# Fitting an antibody to the helices of ParA

How does an antibody grip a helical surface where leucines lie among glutamines and charged side chains? Covering the leucines can be favorable, but polar neighbors stripped of water need new partners. That is the problem posed by this site on the chromosome partitioning protein ParA from Myxococcia.

The target sequence: MPRQQLSDALQALHQELESAQEIAADDRQALLQAAKEIQEALSRSEDERERAEEETLGQRVSSLIEELETSHPRFAETLRSVSEALSNLGI

The starting antibody Fv: VH: EVQLVESGGGLVQPGGSLRLSCAASGFTLSNYDMHWVRQAPGKGLEWVASISDTGRTTSYADSVKGRFTISADTSKNTAYLQMNSLRAEDTAVYYCARDIDPYSPDGYFGYYFAYWGQGTLVTVSS VL: DIQMTQSPSSLSASVGDRVTITCRASQSIYKALAWYQQKPGKAPKLLIYSATKLQSGVPSRFSGSRSGTDFTLTISSLQPEDFATYYCQQTDYGLRVTFGQGTKVEIK

Here is the predicted structure of the unmutated complex.
């Protein structure tokens, strides 16, 4: 469930980034970096994921939600799904 | 010119070990994700392992997990596949491959094997 | 795990024919799909990435398309050098990398 939830959220993030028309360059780079980190977290084995906390990733996701919830509410909604999935994995 | 040259293949007994090398030239290894893909004789392609550009993240196919270790030495611009506890079903041509730019828009959302070496044959037989 | 169902497993066609090869994913992978060409005794060559994008140096007769979870590689006018086996490949957004089983294209 949490691995699939992260995969679905990454997929949704990819779609939103391709459909977004005007996003600040710094926000775009932060979203792309977060996407890379999510992808790498999904690449690890389930055992490795359960043993490791990704506090930095969780903090970055929370900051992005804060930055984007007014200007890009669909990104913020997707990122909340990421945050929930990370919490379910113990991050 | 981007080039990848695999080496280290050969004949080995079941239960044995080999280390494959992938010498890279024409690019800096630490800027790209690197992969190993294998192909048993007469069969299709099978992904084996990946290592991120930073070297911090590795992933493996279930068939090799716990037996194979991917690594990279940026000072030698070379990726490696350490293969332990080899089995007959590991017999294949092993290719190393470079991903597209992981920081391009498309590279953030998938693995795409843009450049391949010529392969090195590993035969596991009594 | 995502299953990739590639079809057909082989086909024969004449020079100049339009050839279509399909892959179906068992669940959504959005655009995370690539197509490769492999000639006998050679390493695979990337043709298409992100479902529709043509890799540098690949002839424009090759194209990719997506409709939901159905992906298509099209060769608009088959040439003698297109004799090869073709593979689709997906990444489940970092979970697993899998290839389709391949499609052998034979020139009549």
């Amino acid at each position: 469930m949490p691995r699939q939830q992260l995969s679905d959220a990454l997929q949704a993030l990819h779609q939103e980034l391709e459909s977004a028309q005007e996003i600040a360059a710094d926000d775009r780079q932060a979203l792309l970096q977060a996407a890379k980190e999510i992808q790498e977290a999904l690449s690890r084995s389930e055992d490795e994921r359960e043993r490791a906390e990704e506090e930095t990733l969780g903090q970055r996701v929370s900051s992005l939600i804060e930055e984007l919830e007014t200007s890009h509410p669909r990104f913020a909604e997707t990122l909340r799904s990421v945050s929930e999935a990370l919490s379910n994995l113990g991050i | 010119e981007v080039q990848l040259v695999e080496s280290g293949g050969g004949l080995v007994q079941p239960g044995g070990s080999l280390r494959l090398s992938c010498a890279a030239s024409g690019f800096t290894l630490s800027n790209y994700d690197m992969h190993w893909v294998r192909q048993a004789p007469g069969k299709g392609l099978e992904w084996v392992a990946s290592i991120s550009d930073t070297g911090r993240t590795t992933s493996y196919a279930d068939s090799v997990k716990g037996r194979f270790t991917i690594s990279a030495d940026t000072s030698k611009n070379t990726a490696y596949l350490q293969m332990n506890s080899l089995r007959a079903e590991d017999t294949a041509v092993y290719y190393c491959a470079r991903d597209i730019d992981p920081y391009s828009p498309d590279g953030y959302f998938g693995y795409y094997f843009a450049y391949w070496g010529q392969g090195t044959l590993v035969t596991v037989s009594s | 795990d995502i299953q990739m169902t590639q079809s057909p497993s082989s086909l024969s066609a004449s020079v100049g024919d339009r050839v279509t090869i399909t892959c179906r994913a068992s669940q959504s992978i959005y655009k995370a799909l690539a197509w490769y060409q492999q000639k006998p005794g050679k390493a695979p060559k990337l043709l298409i990435y992100s479902a529709t994008k043509l890799q540098s140096g690949v002839p424009s007769r090759f194209s990719g398309s997506r409709s939901g979870t159905d992906f298509t590689l099209t060769i608009s006018s088959l040439q003698p050098e297109d004799f090869a086996t073709y593979y689709c490949q997906q990444t489940d957004y970092g979970l697993r990398v899998t290839f389709g089983q391949g499609t052998k294209v034979e020139i009549k």

Every structure and outcome here is computed, and no binding has been measured. Numbering runs sequentially along each chain rather than by an antibody scheme. Antibody residues are marked heavy or light, and unmarked residues belong to the target. Each mutant is made from, and compared with, the best design so far, called the incumbent.

## Heavy p.Gly110Tyr

Heavy Gly110, in CDR-H3, only grazes Gln39. Would you expect tyrosine to push affinity up or down?

Down, the prediction says, and the incumbent stays. The mutant cannot be placed reliably on the target; perhaps the loop has no room for a ring here.

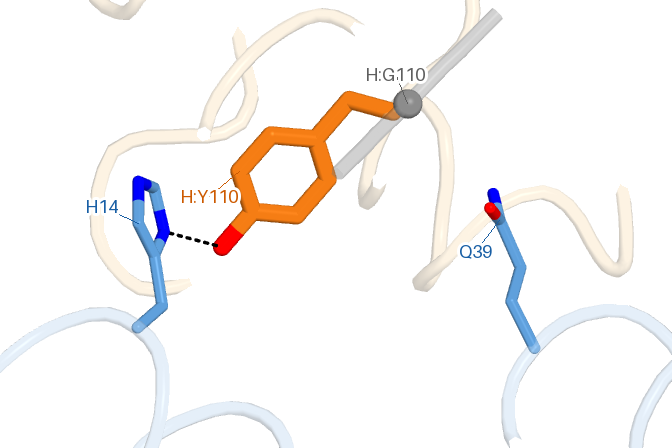
Heavy p.Gly110Tyr, with the old residue gray, the new one orange, and target His14 and Gln39 blue. These views use one predicted model apiece and draw its polar contacts as dashes; only those that persist from model to model count as bonds in the text.

## Light p.Tyr30Asn

Light Tyr30, in CDR-L1, lies against Gln11, His14, Gln15 and Glu18, hydrogen-bonding to the last. What is the expected outcome with asparagine?

Binding is likely impaired, so tyrosine stays. No dependable arrangement emerges, but a short amide probably cannot cover the stretch of helix that the ring does.

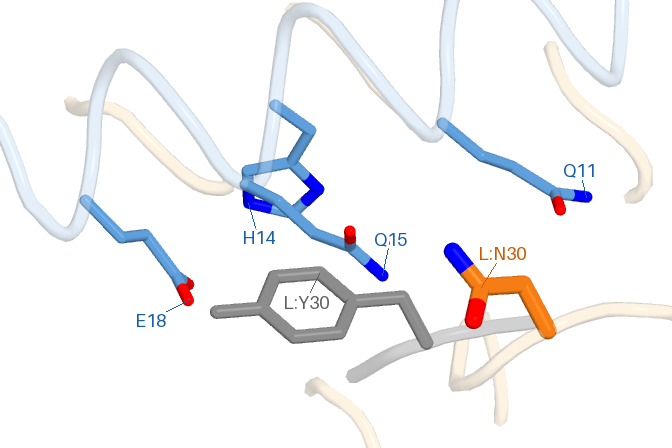
Light p.Tyr30Asn with target Gln11, His14, Gln15 and Glu18.

## Heavy p.Pro105Glu

Heavy Pro105, in CDR-H3, has no lasting contact with the target. Does glutamate here do anything to binding at all?

Yes, it strengthens predicted binding, and this mutant becomes the incumbent. The glutamate forms a salt bridge with Arg28 and rests on Leu32, plausibly extending the interface.

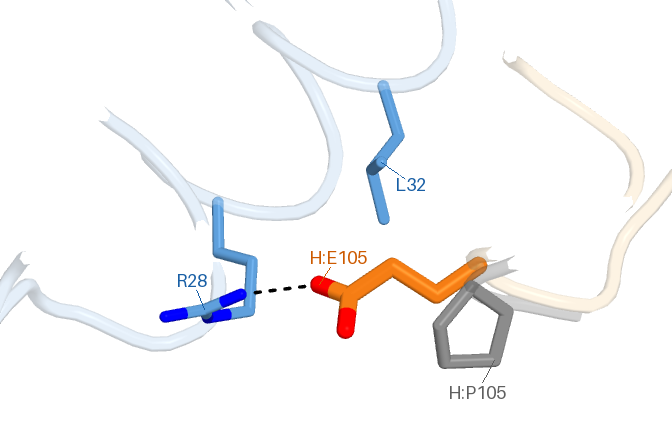
Heavy p.Pro105Glu with target Arg28 and Leu32.

## Light p.Ile29Val/p.Lys31Asn

In CDR-L1, light Ile29 brushes Gln11, while light Lys31 lies against Glu18 in a salt bridge. Would valine and asparagine, respectively, be expected to raise or lower binding?

Lower it greatly, by prediction, and neither is kept. The bound position becomes uncertain. Losing the charge pair is a reasonable suspect, though this mutant cannot separate the mutations.

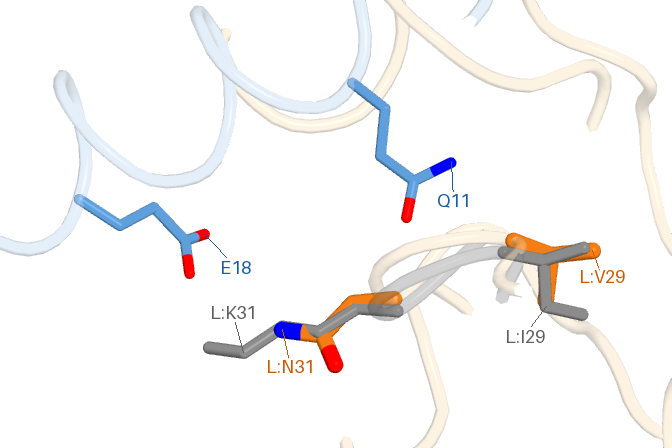
Light p.Ile29Val/p.Lys31Asn, laid onto the earlier design's pose, with target Gln11 and Glu18.

## Heavy p.Gly110Ala

Return to heavy Gly110 and its faint contact with Gln39. In your view, does alanine move affinity up or down?

Neither, it seems from the prediction, and glycine remains. Alanine skims Gln39 just as lightly, suggesting that a methyl fits where tyrosine does not, but adds nothing.

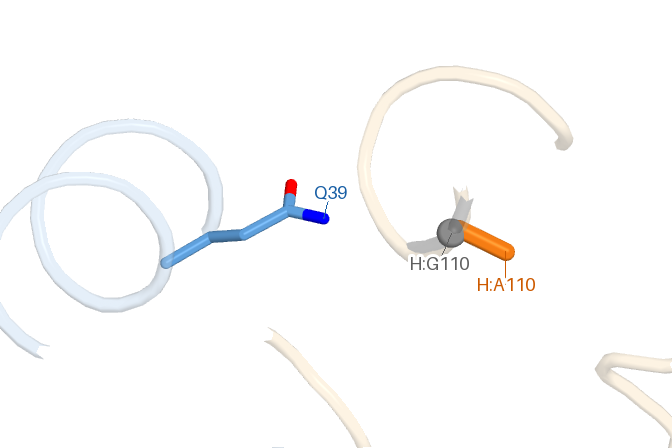
Heavy p.Gly110Ala with target Gln39.

## Heavy p.Thr57Glu

Heavy Thr57, in CDR-H2, touches Glu40, Ser43 and Arg44, with a hydrogen bond to the arginine. What would you forecast for glutamate?

Predicted binding falls, and the incumbent stands. The glutamate contacts Glu40 and Arg44 and makes a salt bridge with the latter. Repulsion from nearby Glu40 may outweigh that attraction.

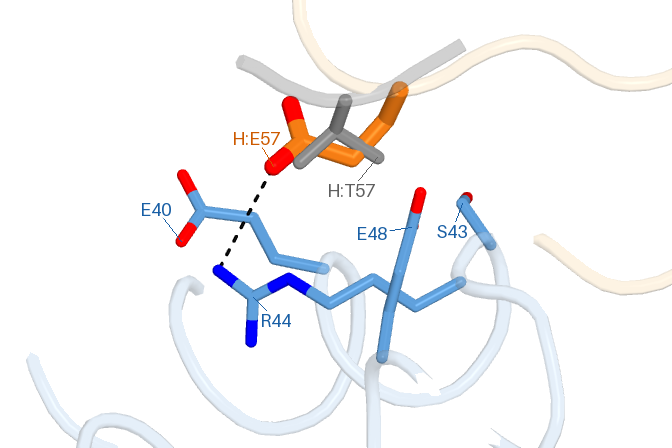
Heavy p.Thr57Glu with target Glu40, Ser43, Arg44 and Glu48.

## Heavy p.Tyr103Asp

Heavy Tyr103, in CDR-H3, leans on Lys36. Does aspartate make any difference?

Not really: it is computed to be neutral and is not adopted. The aspartate finds no stable partner, and heavy Tyr108 loses its hydrogen bond to Gln29. Apparently the lost contacts contribute little.

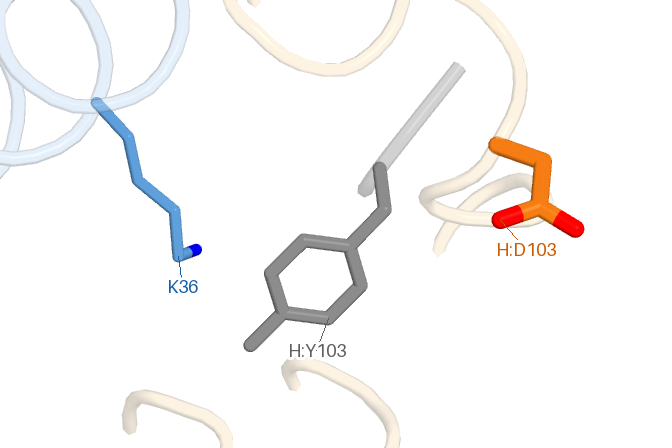
Heavy p.Tyr103Asp with target Lys36.

## Light p.Gly94Ala

Light Gly94, in CDR-L3, makes a backbone hydrogen bond with Ser43. Should alanine raise or lower binding relative to the incumbent?

Raise it, by a large predicted margin, giving a new incumbent. Alanine settles against Leu42 in place of that bond. Meanwhile heavy Thr57 stops packing against Arg44, and light Ser28 loses its backbone bond to Gln11. Covering the leucine, and perhaps stiffening the loop, seems to more than repay these losses.

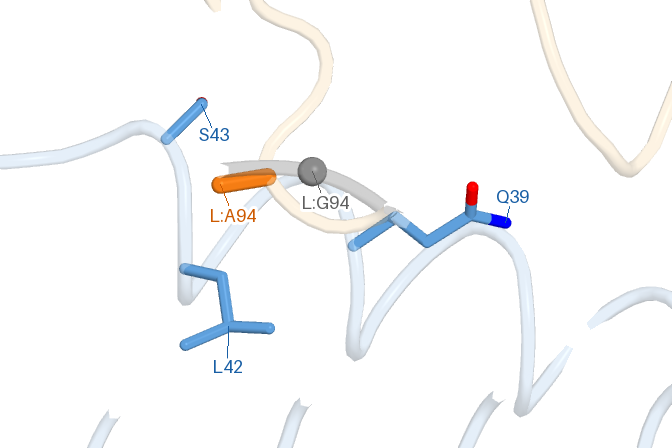
Light p.Gly94Ala with target Gln39, Leu42 and Ser43.

## Heavy p.Phe109Leu

Heavy Phe109, in CDR-H3, nestles against His14, Leu17 and Ala35. Which way do you think leucine pushes affinity?

Steeply down in the prediction, so phenylalanine stays. Leucine touches Leu10, His14, Ala35 and Gln39 but misses Leu17. Heavy Glu105 also parts from Leu32, and heavy Tyr108 from Gln29 and Gln33. The ring may both fill the space between the helices and position its loop.

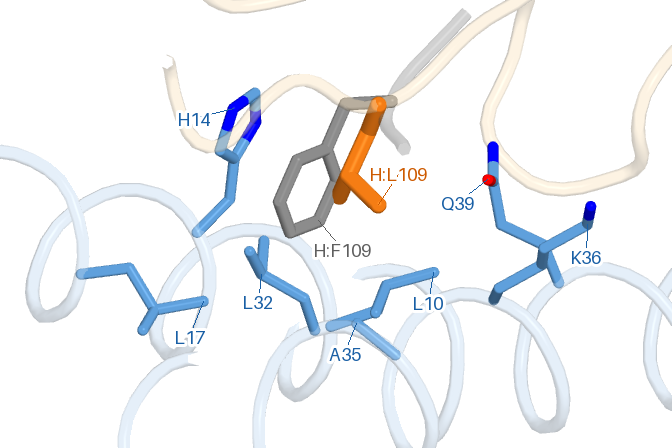
Heavy p.Phe109Leu with target residues including Leu10, His14, Leu17, Ala35 and Gln39.

## Light p.Lys31His

Light Lys31 still pairs with Glu18. What outcome do you expect from histidine?

Modelled binding is severely impaired, and lysine is retained. Histidine scarcely reaches Glu18, and heavy Tyr108 loses its backbone bond to Gln39. Heavy Asp106 no longer sits near the like charge of Glu18, evidently too little to compensate. As the asparagine mutant also suggests, this position seems to need a long, positive side chain.

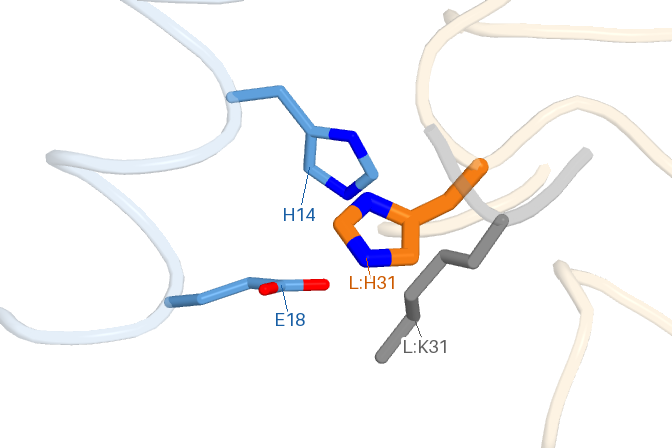
Light p.Lys31His with target His14 and Glu18.

## Heavy p.Pro102Leu

Heavy Pro102, in CDR-H3, makes no consistent target contact. Does leucine affect binding at all?

Not appreciably, by prediction, and the incumbent holds. Leucine merely brushes Lys36, probably burying too little surface to matter.

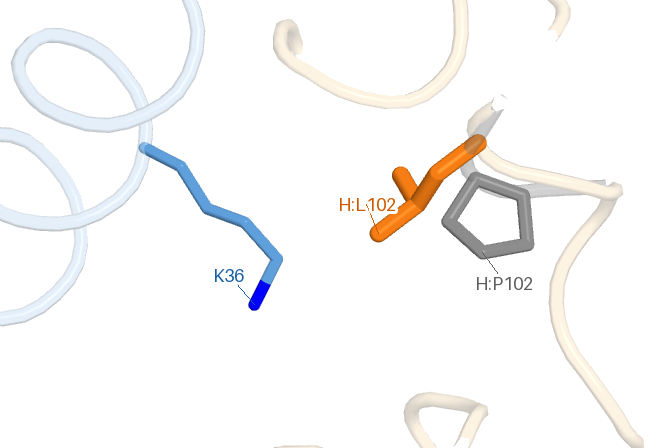
Heavy p.Pro102Leu with target Lys36.

## Heavy p.Thr57Asn/p.Ala114Glu

Heavy Thr57 now rests on Glu40 and hydrogen-bonds to it and to Arg44; heavy Ala114, in CDR-H3, has no regular target partner. Would asparagine and glutamate, respectively, raise or lower binding?

Raise it, the prediction says, and both are carried forward. Asparagine lies on Glu40 and hydrogen-bonds to Ser43 and Arg44, while the glutamate gains no lasting contact. Heavy Tyr103 picks up packing against Lys36, but heavy Asp33 loses its bridge to that lysine; heavy Glu105 leaves Leu32, and heavy Tyr108 leaves Gln33. These mixed changes single out neither mutation.

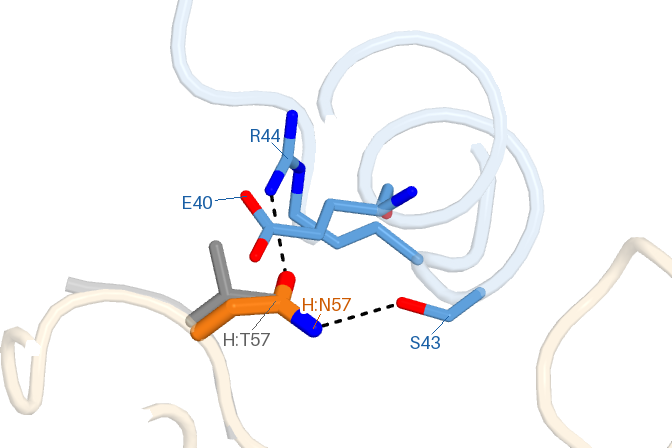
Heavy p.Thr57Asn with target Glu40, Ser43 and Arg44.

## Heavy p.Asp33Asn

Heavy Asp33, in CDR-H1, now only skims Lys36. Would you say asparagine sends affinity up or down?

Neither, as computed, so aspartate stays. Asparagine holds no steady contact, while heavy Asp53 takes up a salt bridge with Lys36, possibly offsetting any loss.

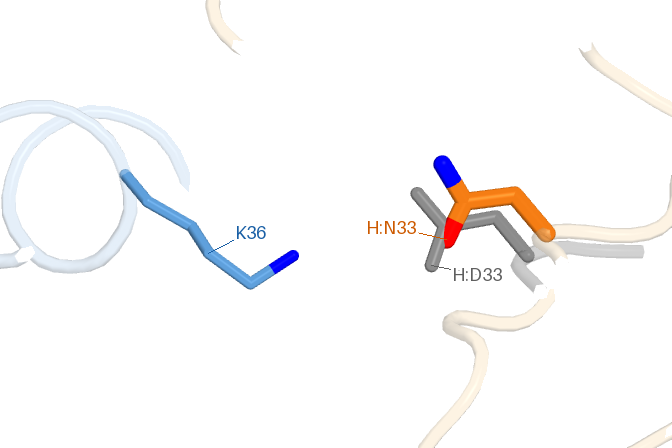
Heavy p.Asp33Asn with target Lys36.

## Heavy p.Phe109Thr/light p.Leu95Ser

Heavy Phe109 contacts His14, Leu17 and Ala35, and light Leu95, in CDR-L3, lies along Gln39, Glu40 and Ser43. How should a mutant with threonine and serine, respectively, compare with the incumbent?

Its predicted binding is far weaker, and it is dropped. Threonine keeps only His14, and serine has no stable contact. Heavy Asn57 loses its packing with Glu40, as does light Tyr30 with Glu18. Heavy Asp33 regains its Lys36 bridge, but it and heavy Asp53 approach the negative Glu40. Lost nonpolar bulk is a likely cause, though each mutation's share is unknown.

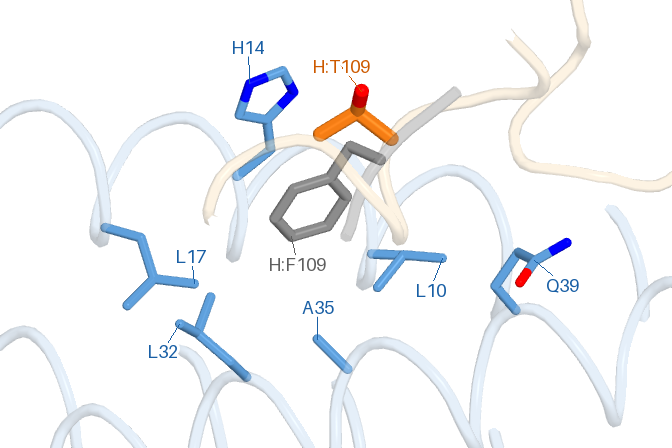
Heavy p.Phe109Thr with target residues including His14, Leu17 and Ala35.

## Light p.Ala94Met

Light Ala94 sits against Leu42. Does methionine change anything?

Yes, it weakens predicted binding, so alanine remains. Methionine keeps Leu42 and also reaches Ser7, so contacts alone do not explain the decline. A long, flexible side chain may be costly to fit here.

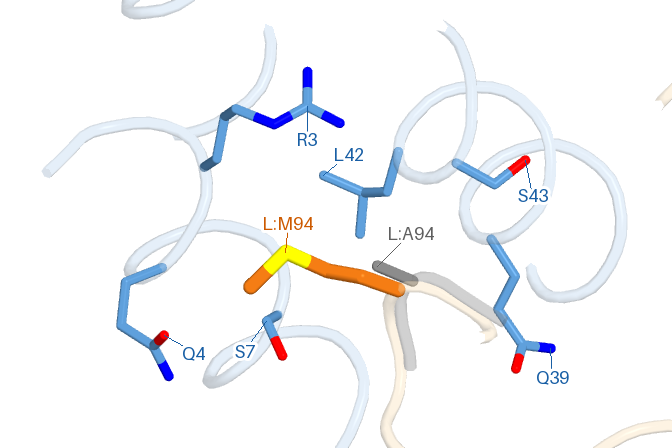
Light p.Ala94Met with target residues including Ser7, Leu42 and Ser43.

## Heavy p.Arg56Met/light p.Tyr30Arg

Heavy Arg56, in CDR-H2, forms a salt bridge with Glu53, while light Tyr30 covers Gln11, His14, Gln15 and Glu18. Would methionine and arginine, respectively, be expected to raise or lower binding?

Lower it sharply, according to the prediction, and the incumbent stays. No trustworthy complex emerges. Removing the tyrosine may hurt as it does with asparagine, but the lost positive charge opposite Glu53 could also contribute.

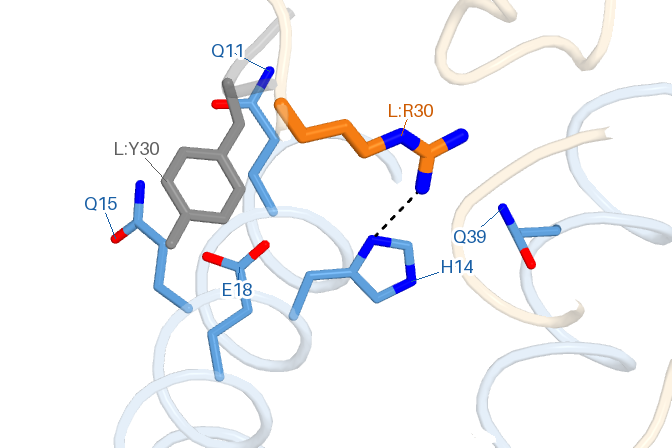
Light p.Tyr30Arg with target residues including Gln11, His14, Gln15 and Glu18.

## Heavy p.Asn57Thr

Heavy Asn57 touches Glu40 and hydrogen-bonds to Ser43 and Arg44. In your opinion, does restoring threonine push affinity up or down?

Neither, it appears from the prediction, and asparagine is kept. Threonine preserves the Glu40 contact and the Arg44 bond, so the Ser43 bond seems dispensable. The earlier paired gain may therefore owe something to heavy Glu114, although no target contact explains how.

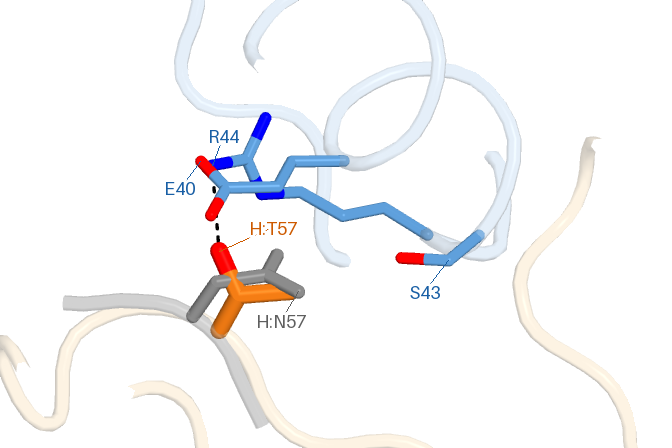
Heavy p.Asn57Thr with target Glu40, Ser43 and Arg44.

## What this target asks of a binder

The best design carries heavy p.Thr57Asn/p.Pro105Glu/p.Ala114Glu and light p.Gly94Ala. It is predicted to bind far better than the start, with a confidently modelled interface.

Its sequence: VH: EVQLVESGGGLVQPGGSLRLSCAASGFTLSNYDMHWVRQAPGKGLEWVASISDTGRNTSYADSVKGRFTISADTSKNTAYLQMNSLRAEDTAVYYCARDIDPYSEDGYFGYYFEYWGQGTLVTVSS VL: DIQMTQSPSSLSASVGDRVTITCRASQSIYKALAWYQQKPGKAPKLLIYSATKLQSGVPSRFSGSRSGTDFTLTISSLQPEDFATYYCQQTDYALRVTFGQGTKVEIK

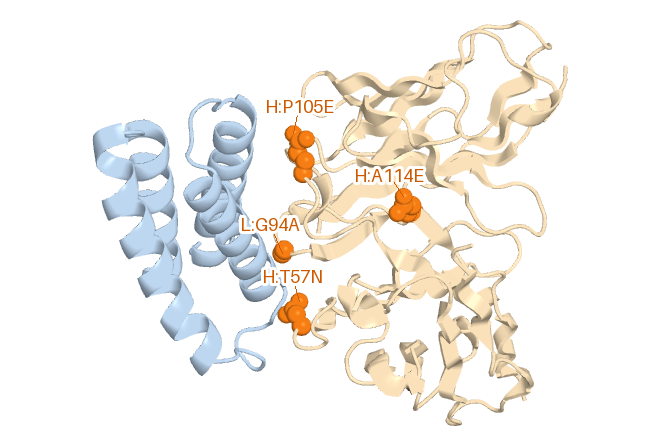
The whole final complex, with the target pale blue, the binder pale orange, and side chains that differ from the start as orange spheres.

The predictions favor aromatic rings at heavy 109, against His14, Leu17 and Ala35, and at light 30, along the helix from Gln11 to Glu18. They also favor lysine at light 31 opposite Glu18, and a small nonpolar alanine at light 94 against Leu42. Heavy Tyr108 and Arg56 and light Ser28, Tyr93 and Leu95 add modelled contacts, but none is tested alone.

Glutamate is preferred to proline at heavy 105, although its contacts do not persist in the final interface. Heavy 57, beside both Glu40 and Arg44, does best with a neutral hydrogen-bonding side chain, either threonine or asparagine. The predictions argue against negative charge there, against bulk at heavy 110 or light 94, and against giving up either favored ring or the lysine that pairs with Glu18.